The target was a multidrug transporter from Eubacteriales.

Target sequence: MNGQRFTKKDWTLFRNKISGWQEAYMDGLNKEYIELLSEDGNPSDKFWRLEKRIKEDRKKTGVQIRMSRSNLIYNIISLVNEGAIRFDDLEEFSDELKETVSAFVKK

Starting binder sequence: HKDLEQQAAEAFLEFFRLLVVEAGDDEGGEEQARENAASMLAFFLTLSEAEQREFIRRLRRIIRRLKAQ

A model of the two together, with the target as the first chain:
């Protein structure tokens, strides 16, 4: 009995959507960085705050991702928890995937 | 009885290992499963005790369903 827990369709959907999700997420981050740099304050303080933010943000799934089928669920959980996507962005995915992901995310 | 942290660590690792098996990953799958489990454990530890107990219950239900397929 060779059932796929998460369908080929789910993997294909993810591959088709992920670049757009990451671009949108990083666009938001870039706006936050611009806002940070535009604040009043010492230039050196802003420089090192920006460096710290980028160091933290580059670890996020919305910025850097490992593409494999076995990592599909982890990637989606991380994207939701990081705020890169909303749970509603998963509407086209299978009910089984959505049910599994919902167990791992805060609303 | 195991504490909640140990229960979660074991369950996360089992879950991600099952996903590696289901996907048929050949290389790096075990390392990936351990990394994912460690990341989820870190998130788990930020939860309240009540949230932790609920999380483990839900995760074990998912694991049972995966094994029944």
């Amino acid at each position: 009995m060779n059932g796929q827990r998460f369908t080929k369709k789910d993997w294909t959907l993810f591959r088709n959507k992920i670049s757009g999700w990451q671009e949108a997420y990083m666009d938001g981050l870039n706006k936050e960085y611009i806002e940070l740099l535009s604040e009043d304050g010492n230039p050196s303080d802003k420089f090192w705050r920006l460096e710290k933010r980028i160091k933290e943000d580059r670890k996020k799934t919305g910025v850097q991702i490992r593409m494999s089928r076995s990592n599909l669920i982890y990637n989606i959980i991380s994207l939701v928890n990081e705020g890169a996507i909303r749970f509603d962005d998963l509407e086209e995915f299978s009910d089984e995937l959505k049910e599994t992901v919902s167990a791992f995310v805060k609303k | 009885h195991k504490d909640l942290e140990q229960q979660a660590a074991e369950a996360f690792l089992e879950f991600f290992r099952l996903l590696v098996v289901e996907a048929g990953d050949d290389e790096g799958g075990e390392e990936q499963a351990r990394e994912n489990a460690a990341s989820m454990l870190a998130f788990f530890l930020t939860l309240s005790e009540a949230e932790q107990r609920e999380f483990i219950r839900r995760l074990r239900r998912i694991i049972r369903r995966l094994k029944a397929q």

All structures and binding effects described here were predicted by a model, and none was measured in an experiment.

Round 1 made the changes Q32S/S39L in helix 2 of the starting binder, which served as the baseline. Q32 lay against target N71, while S39 touched target Y74 and hydrogen-bonded to it. Predicted binding was essentially unchanged, and the baseline was kept. S32 only grazed the target, and L39 stayed against Y74 without the hydrogen bond. That bond may have been dispensable, or new contacts from binder L19 and E22 to the target's N-terminal segment may have offset its loss.

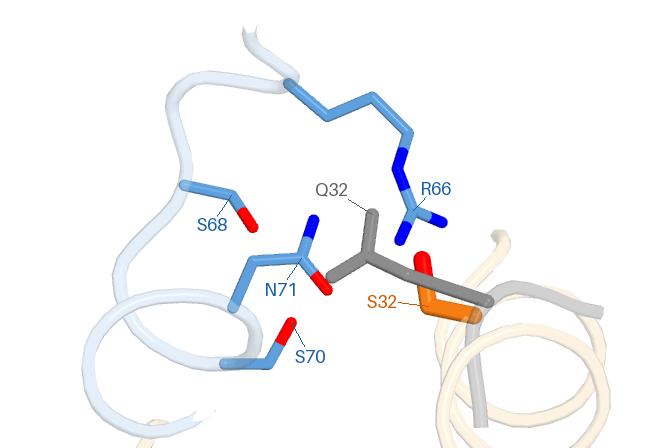
Q32S near target R66, S70 and N71, with the old side chain in gray, the new one in orange and target residues in blue. Dashes in these pictures mark polar contacts in a single prediction; the text goes by what most predictions agree on, which may be fewer bonds.

Round 2 tried N36Y/M40Y in the same helix. N36 hydrogen-bonded to target N71 and rested on Y74, and M40 reached target Y74, I77 and F104. The pair reduced predicted binding and was dropped. Both tyrosines kept their predecessors' partners, although binder S39 lost its packing against target Y74. The extra bulk may have shifted the helix, but the contacts gave no clear explanation.

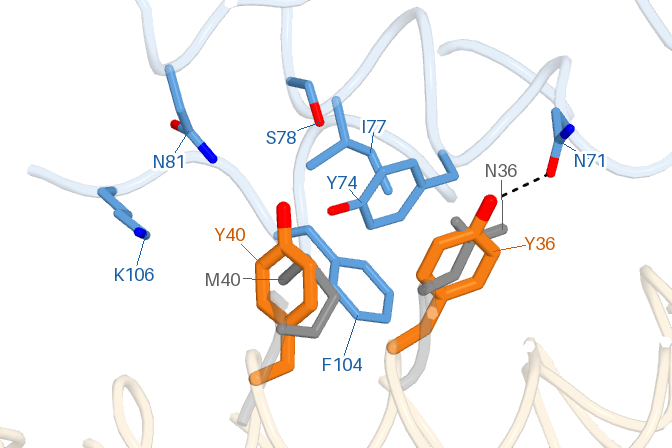
N36Y/M40Y among target residues including N71, Y74, I77 and F104.

In round 3, L19Q/E22I altered helix 1, where L19 sat against target F6 and I73 and E22 skimmed target G3 and R5. Predicted binding stayed about the same, so neither change was retained. Q19 made only faint contact, whereas I22 settled against target M1, G3 and Q4. Packing gained at one position plausibly balanced packing lost at the other.

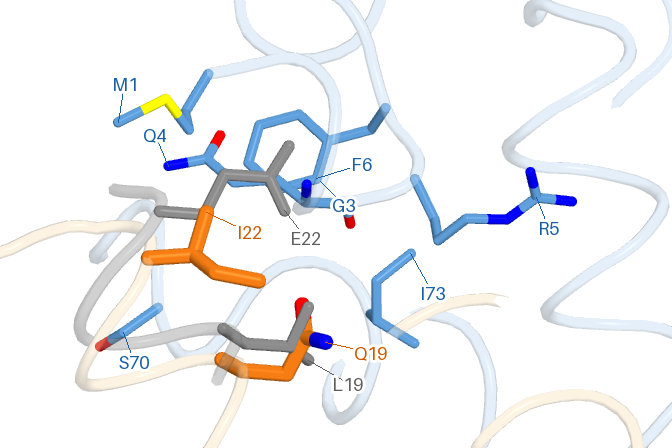
L19Q/E22I with target M1, G3, Q4, F6 and I73.

Round 4 combined F15M/N36T. The F15 ring in helix 1 contacted target I73 and F104, and N36 supplied the hydrogen bond to target N71. Predicted binding was greatly reduced, and the baseline stood. The binder could not be placed reliably, leaving its new contacts unknown. Methionine lacks a flat ring and threonine has less reach than asparagine, so either could have weakened an anchor.

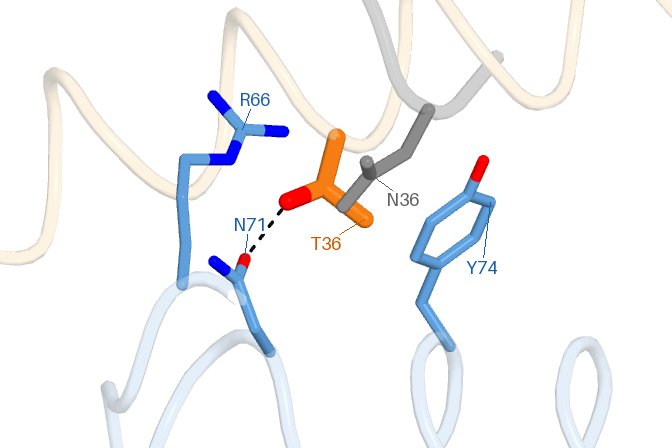
N36T beside target R66, N71 and Y74.

Round 5 introduced two aromatics with Q32W/Q69Y. Q32 had leaned on target N71, and Q69, at the binder's C-terminus, on target R5. The variant was set aside with sharply reduced predicted binding. No dependable bound arrangement emerged. Tryptophan may have been too large for the polar patch around target N71, although its effect could not be separated from that of Q69Y.

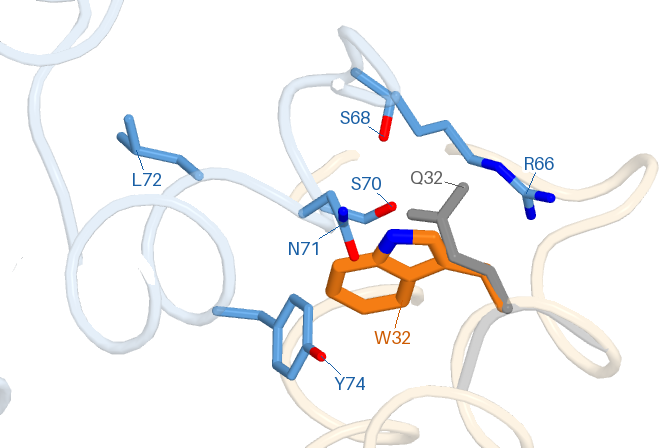
Q32W, laid onto the earlier design's pose, with target R66, S70, N71 and Y74.

Round 6 enlarged two helix 3 leucines through L59Y/L66W. L59 touched target F104, and L66 touched target R5. This left predicted binding effectively unchanged and the baseline in place. Each ring kept the same partner, while contacts elsewhere shifted: binder F15, for example, replaced I62 against target T100. Both sites seemed to have room for larger side chains without a net benefit.

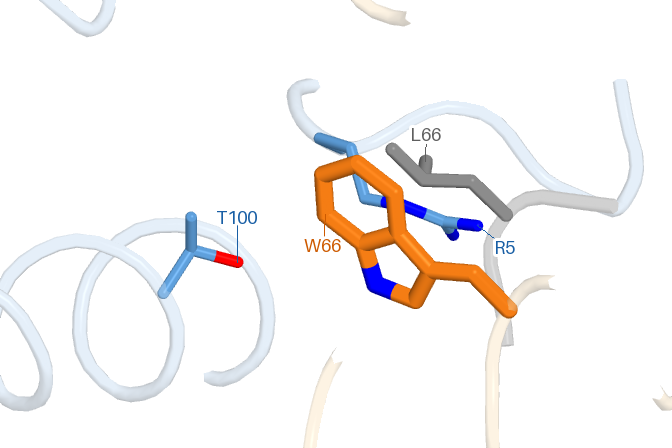
L66W next to target R5 and T100.

With Q32G/N36S, round 7 shortened both the glutamine that lay on target N71 and the asparagine that hydrogen-bonded to it. Predicted binding was reduced, and the changes were discarded. G32 hardly reached the target, and S36 still touched Y74 but no longer bonded to N71. Since a small residue at position 32 had been tolerated in round 1, the missing hydrogen bond was a reasonable suspect, though glycine could also have loosened the helix.

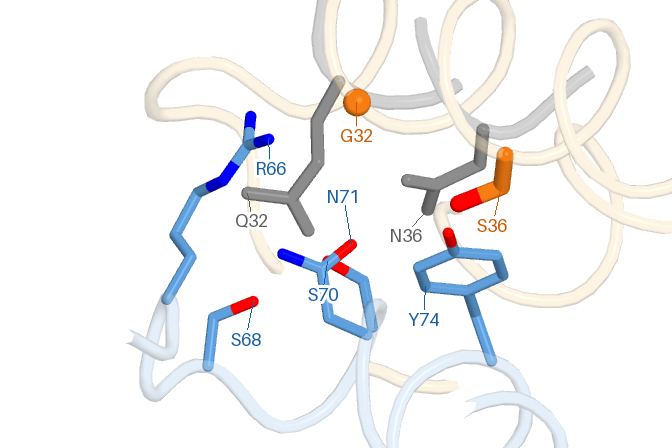
Q32G/N36S facing target R66, S70, N71 and Y74.

Round 8 tested Q32E/R65F, replacing the neighbor of target N71 and the helix 3 arginine that formed a salt bridge with target E99. The result was reduced predicted binding, so the baseline remained. E32 gained a salt bridge to target R66 and hydrogen bonds to S70 and N71, while F65 lay against target R5. Losing the charge pair with target E99 may have outweighed the new polar contacts, which also carry a cost in shedding water.

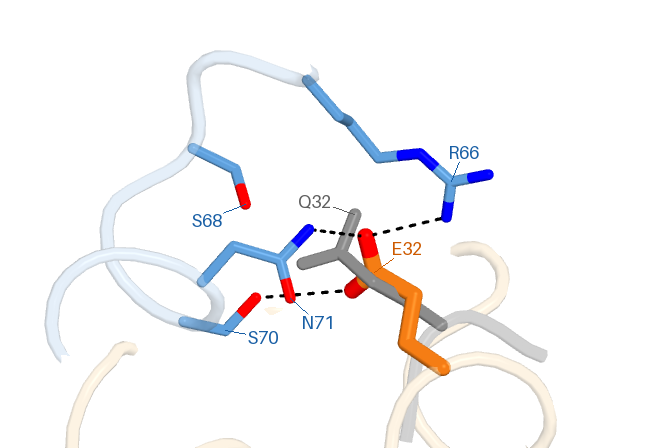
Q32E alongside target R66, S68, S70 and N71.

In round 9, F15W/N36W replaced the ring lying on target I73 and F104 and the amide bonded to target N71. Predicted binding was reduced, and the pair was not kept. The model gave no trustworthy placement from which to read contacts. As in round 4, both positions had changed together, suggesting that at least one depended on a particular side-chain shape.

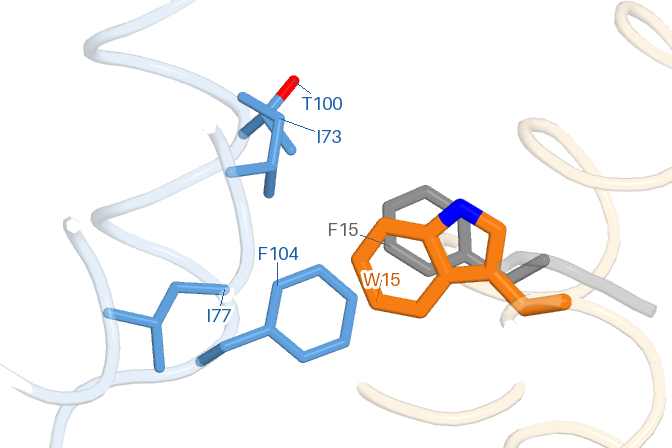
F15W with target I73, I77, T100 and F104.

Round 10 paired E22I/F43Y. E22 only brushed target G3 and R5, and F43, in helix 2, only brushed target F104. Predicted binding was greatly improved, and this variant became the baseline. Y43 lay against target K106, while I22 made just a glancing contact with target Q4. Elsewhere, binder F15 gained target T100, binder D26 took over from D25 in bonding to target S70, and binder M40 left target I77. A tyrosine ring can rest along a lysine side chain with its hydroxyl exposed to water, which may have helped, but neither change was tested alone.

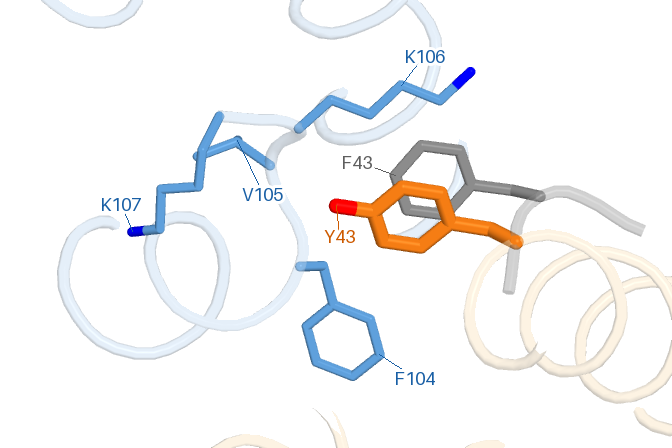
F43Y near target F104, V105, K106 and K107.

Round 11 applied D3S/F12L to the new baseline. D3 had no lasting contact with the target, and F12, in helix 1, met target F104. With predicted binding about unchanged, the pair was not adopted. S3 stayed off the interface, L12 still reached target F104, and binder M40 regained target I77. An aliphatic side chain therefore appeared sufficient at position 12.

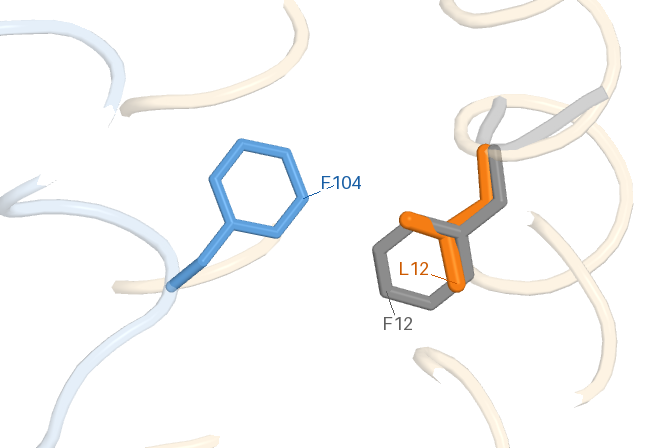
F12L beside target F104.

Round 12 brought in I22Q/F55D. I22 was in marginal contact with target Q4, while F55, in helix 3, covered target A103 and F104. These changes greatly reduced predicted binding and were abandoned. Q22 rested on target R5, and D55 traded the nonpolar contacts for a salt bridge to target K107. A salt bridge at the chain's end was probably a poor substitute for an aromatic ring on that patch, although losing I22 may also have mattered.

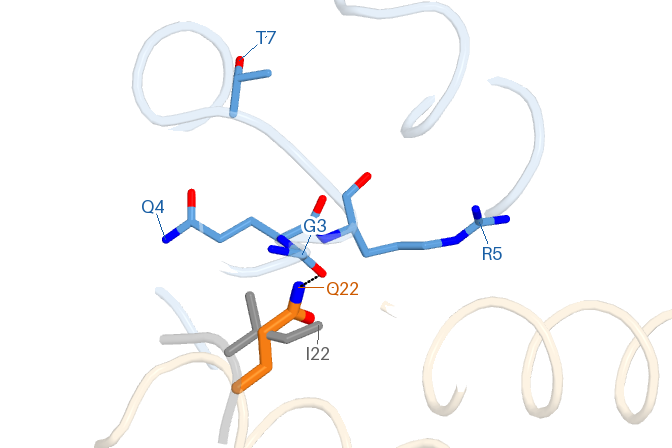
I22Q with target G3, Q4, R5 and T7.

Round 13 made V20Y/I22L in helix 1, at residues that lightly touched target S70 and Q4, respectively. Predicted binding was reduced, and the baseline held. Y20 pressed against target S70, L22 remained peripheral, and binder D26 lost its hydrogen bond to S70. The tyrosine may have crowded this small polar site, but a cost from I22L could not be excluded.

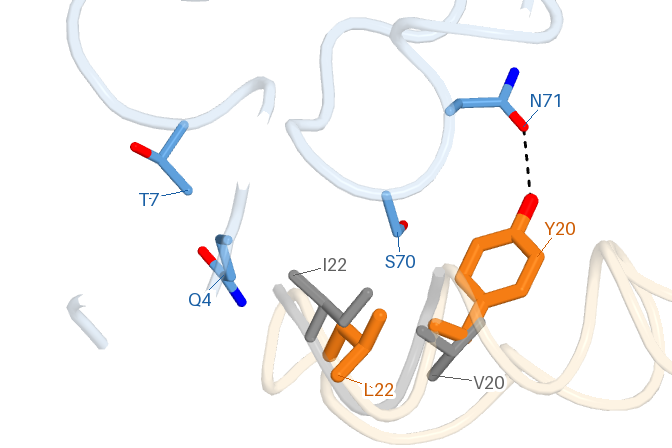
V20Y/I22L near target Q4, T7, S70 and N71.

The changes in round 14 were L19V/R65K. L19 contacted target I73, and R65 paired with target E99. This variant showed reduced predicted binding and was not carried forward. K65 preserved the salt bridge, but V19 no longer reached target I73, and binder Y43 and F55 lost target K106 and A103, respectively. Valine's shorter reach and lower helix preference may have contributed, though the tolerance of L19Q in round 3 argued against blaming the I73 contact alone.

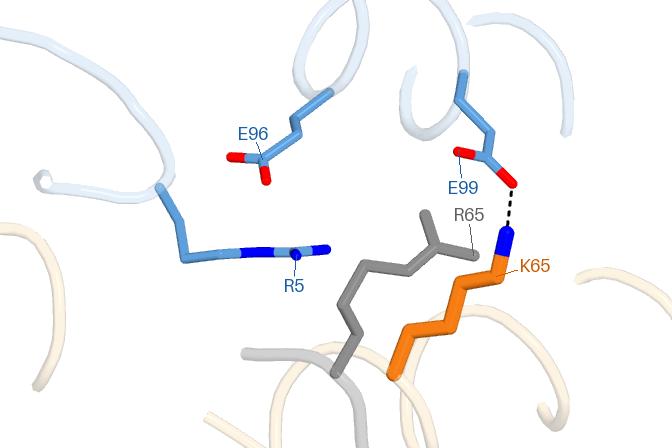
R65K with target R5, E96 and E99.

Round 15 examined M40G/R58A. M40 spanned target Y74 and F104, while R58, in helix 3, hydrogen-bonded to target S102 and lay over A103. Predicted binding was strongly reduced, leaving the baseline as it was. The modelled complex was too uncertain to show new contacts. Removing two long side chains and placing glycine within a helix offered several possible causes, none of them isolated.

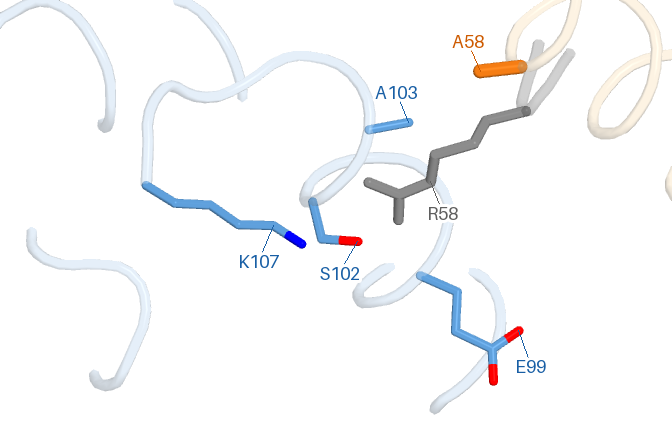
R58A near target E99, S102, A103 and K107.

In round 16, M40P/Y43W replaced the methionine on target Y74 and F104 and the tyrosine on target K106. Predicted binding came out roughly unchanged, and the baseline was retained. P40 had no persistent target contact, while W43 lay on target F104. The larger ring may have compensated for the missing methionine and for any strain that proline put on the helix.

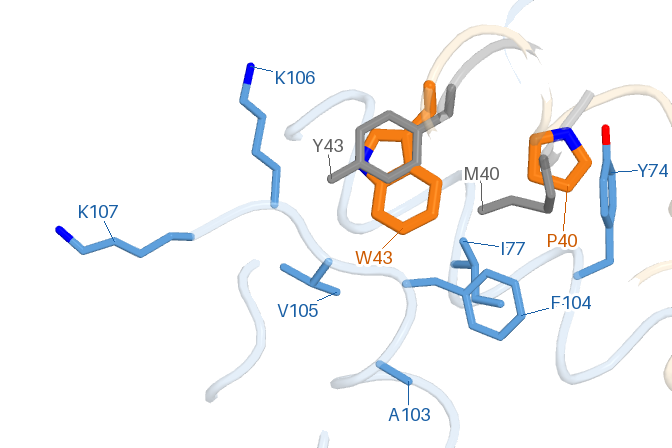
M40P/Y43W among target residues including Y74, I77, F104 and K106.

Round 17 combined F12L/Y43W, at positions that contacted target F104 and K106, respectively. Predicted binding improved, and both changes entered the baseline. L12 and W43 each met target F104, binder M40 recovered target I77, and binder L47 came to rest on target K106. Round 11 had suggested that F12L was nearly neutral, making tryptophan with M40 intact a plausible source of the gain. The two changes could also have cooperated in fitting around target F104.

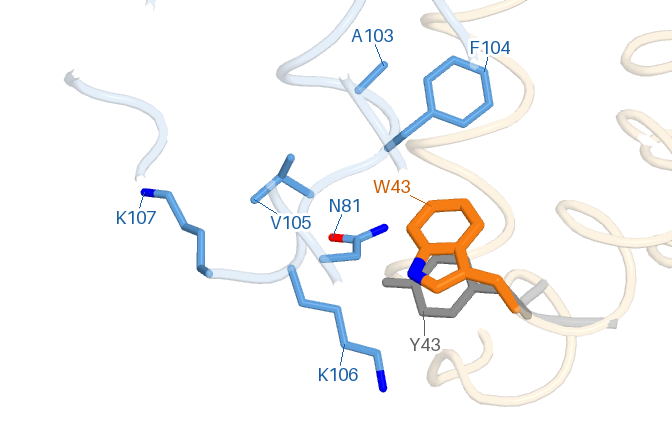
Y43W with target N81, A103, F104 and K106.

Round 18 tried L12G/L47R. L12 touched target F104, and L47, in the loop after helix 2, touched target K106. Predicted binding was reduced, so both leucines stayed. G12 lost steady contact, R47 placed a positive charge close to target K106, and binder M40 came away from target Y74 and I77. Lost packing and charge repulsion were both likely costs, which new contacts between binder Q69 and target R5 apparently did not repay.

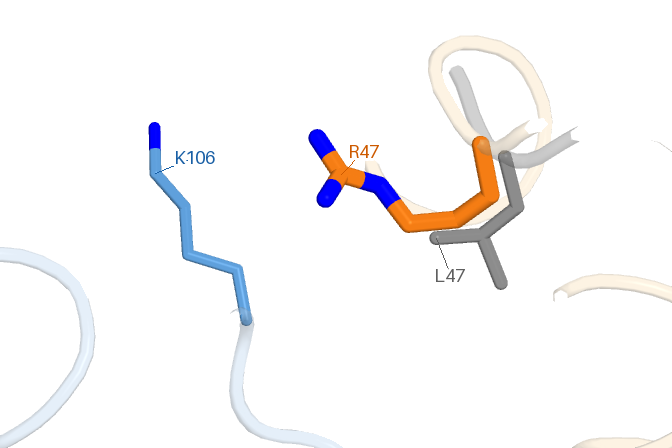
L47R beside target K106.

The best design was the baseline from round 17, which carried F12L/E22I/F43W relative to the start. Its predicted binding was greatly improved over the starting binder, and its interface was modelled with confidence.

Final binder sequence: HKDLEQQAAEALLEFFRLLVVIAGDDEGGEEQARENAASMLAWFLTLSEAEQREFIRRLRRIIRRLKAQ

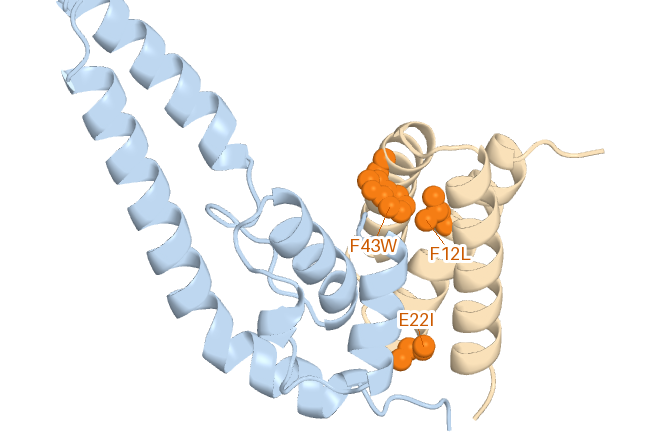
The whole final complex, with the target in pale blue, the binder in pale orange and the side chains that differ from the start (F12L/E22I/F43W) as orange spheres.

Overall, the predictions favored a nonpolar cluster around target F104, formed by binder L12, F15, M40, W43 and F55. Binder F15, F16, L19 and M40 extended that surface over target I73, Y74 and I77. Leucine sufficed at position 12, and both improvements included a change to a larger aromatic at position 43. Around this core, the favored design kept binder N36 bonded to target N71, R58 bonded to target S102, a positive residue at position 65 opposite target E99, and an uncharged L47 against target K106. It also retained I22, although contacts did not explain that residue's role. Binder positions 39, 59 and 66 accepted larger side chains.

Because changes came in pairs, the warnings about single positions remained inferences. The predictions disfavored variants that replaced binder F15 or N36, put aspartate at position 55, removed the positive side chain at 58 or 65, or set arginine beside target K106. They also went against designs with bulky rings at binder position 20 or 32, valine at 19, or glycine at 12, 32 or 40.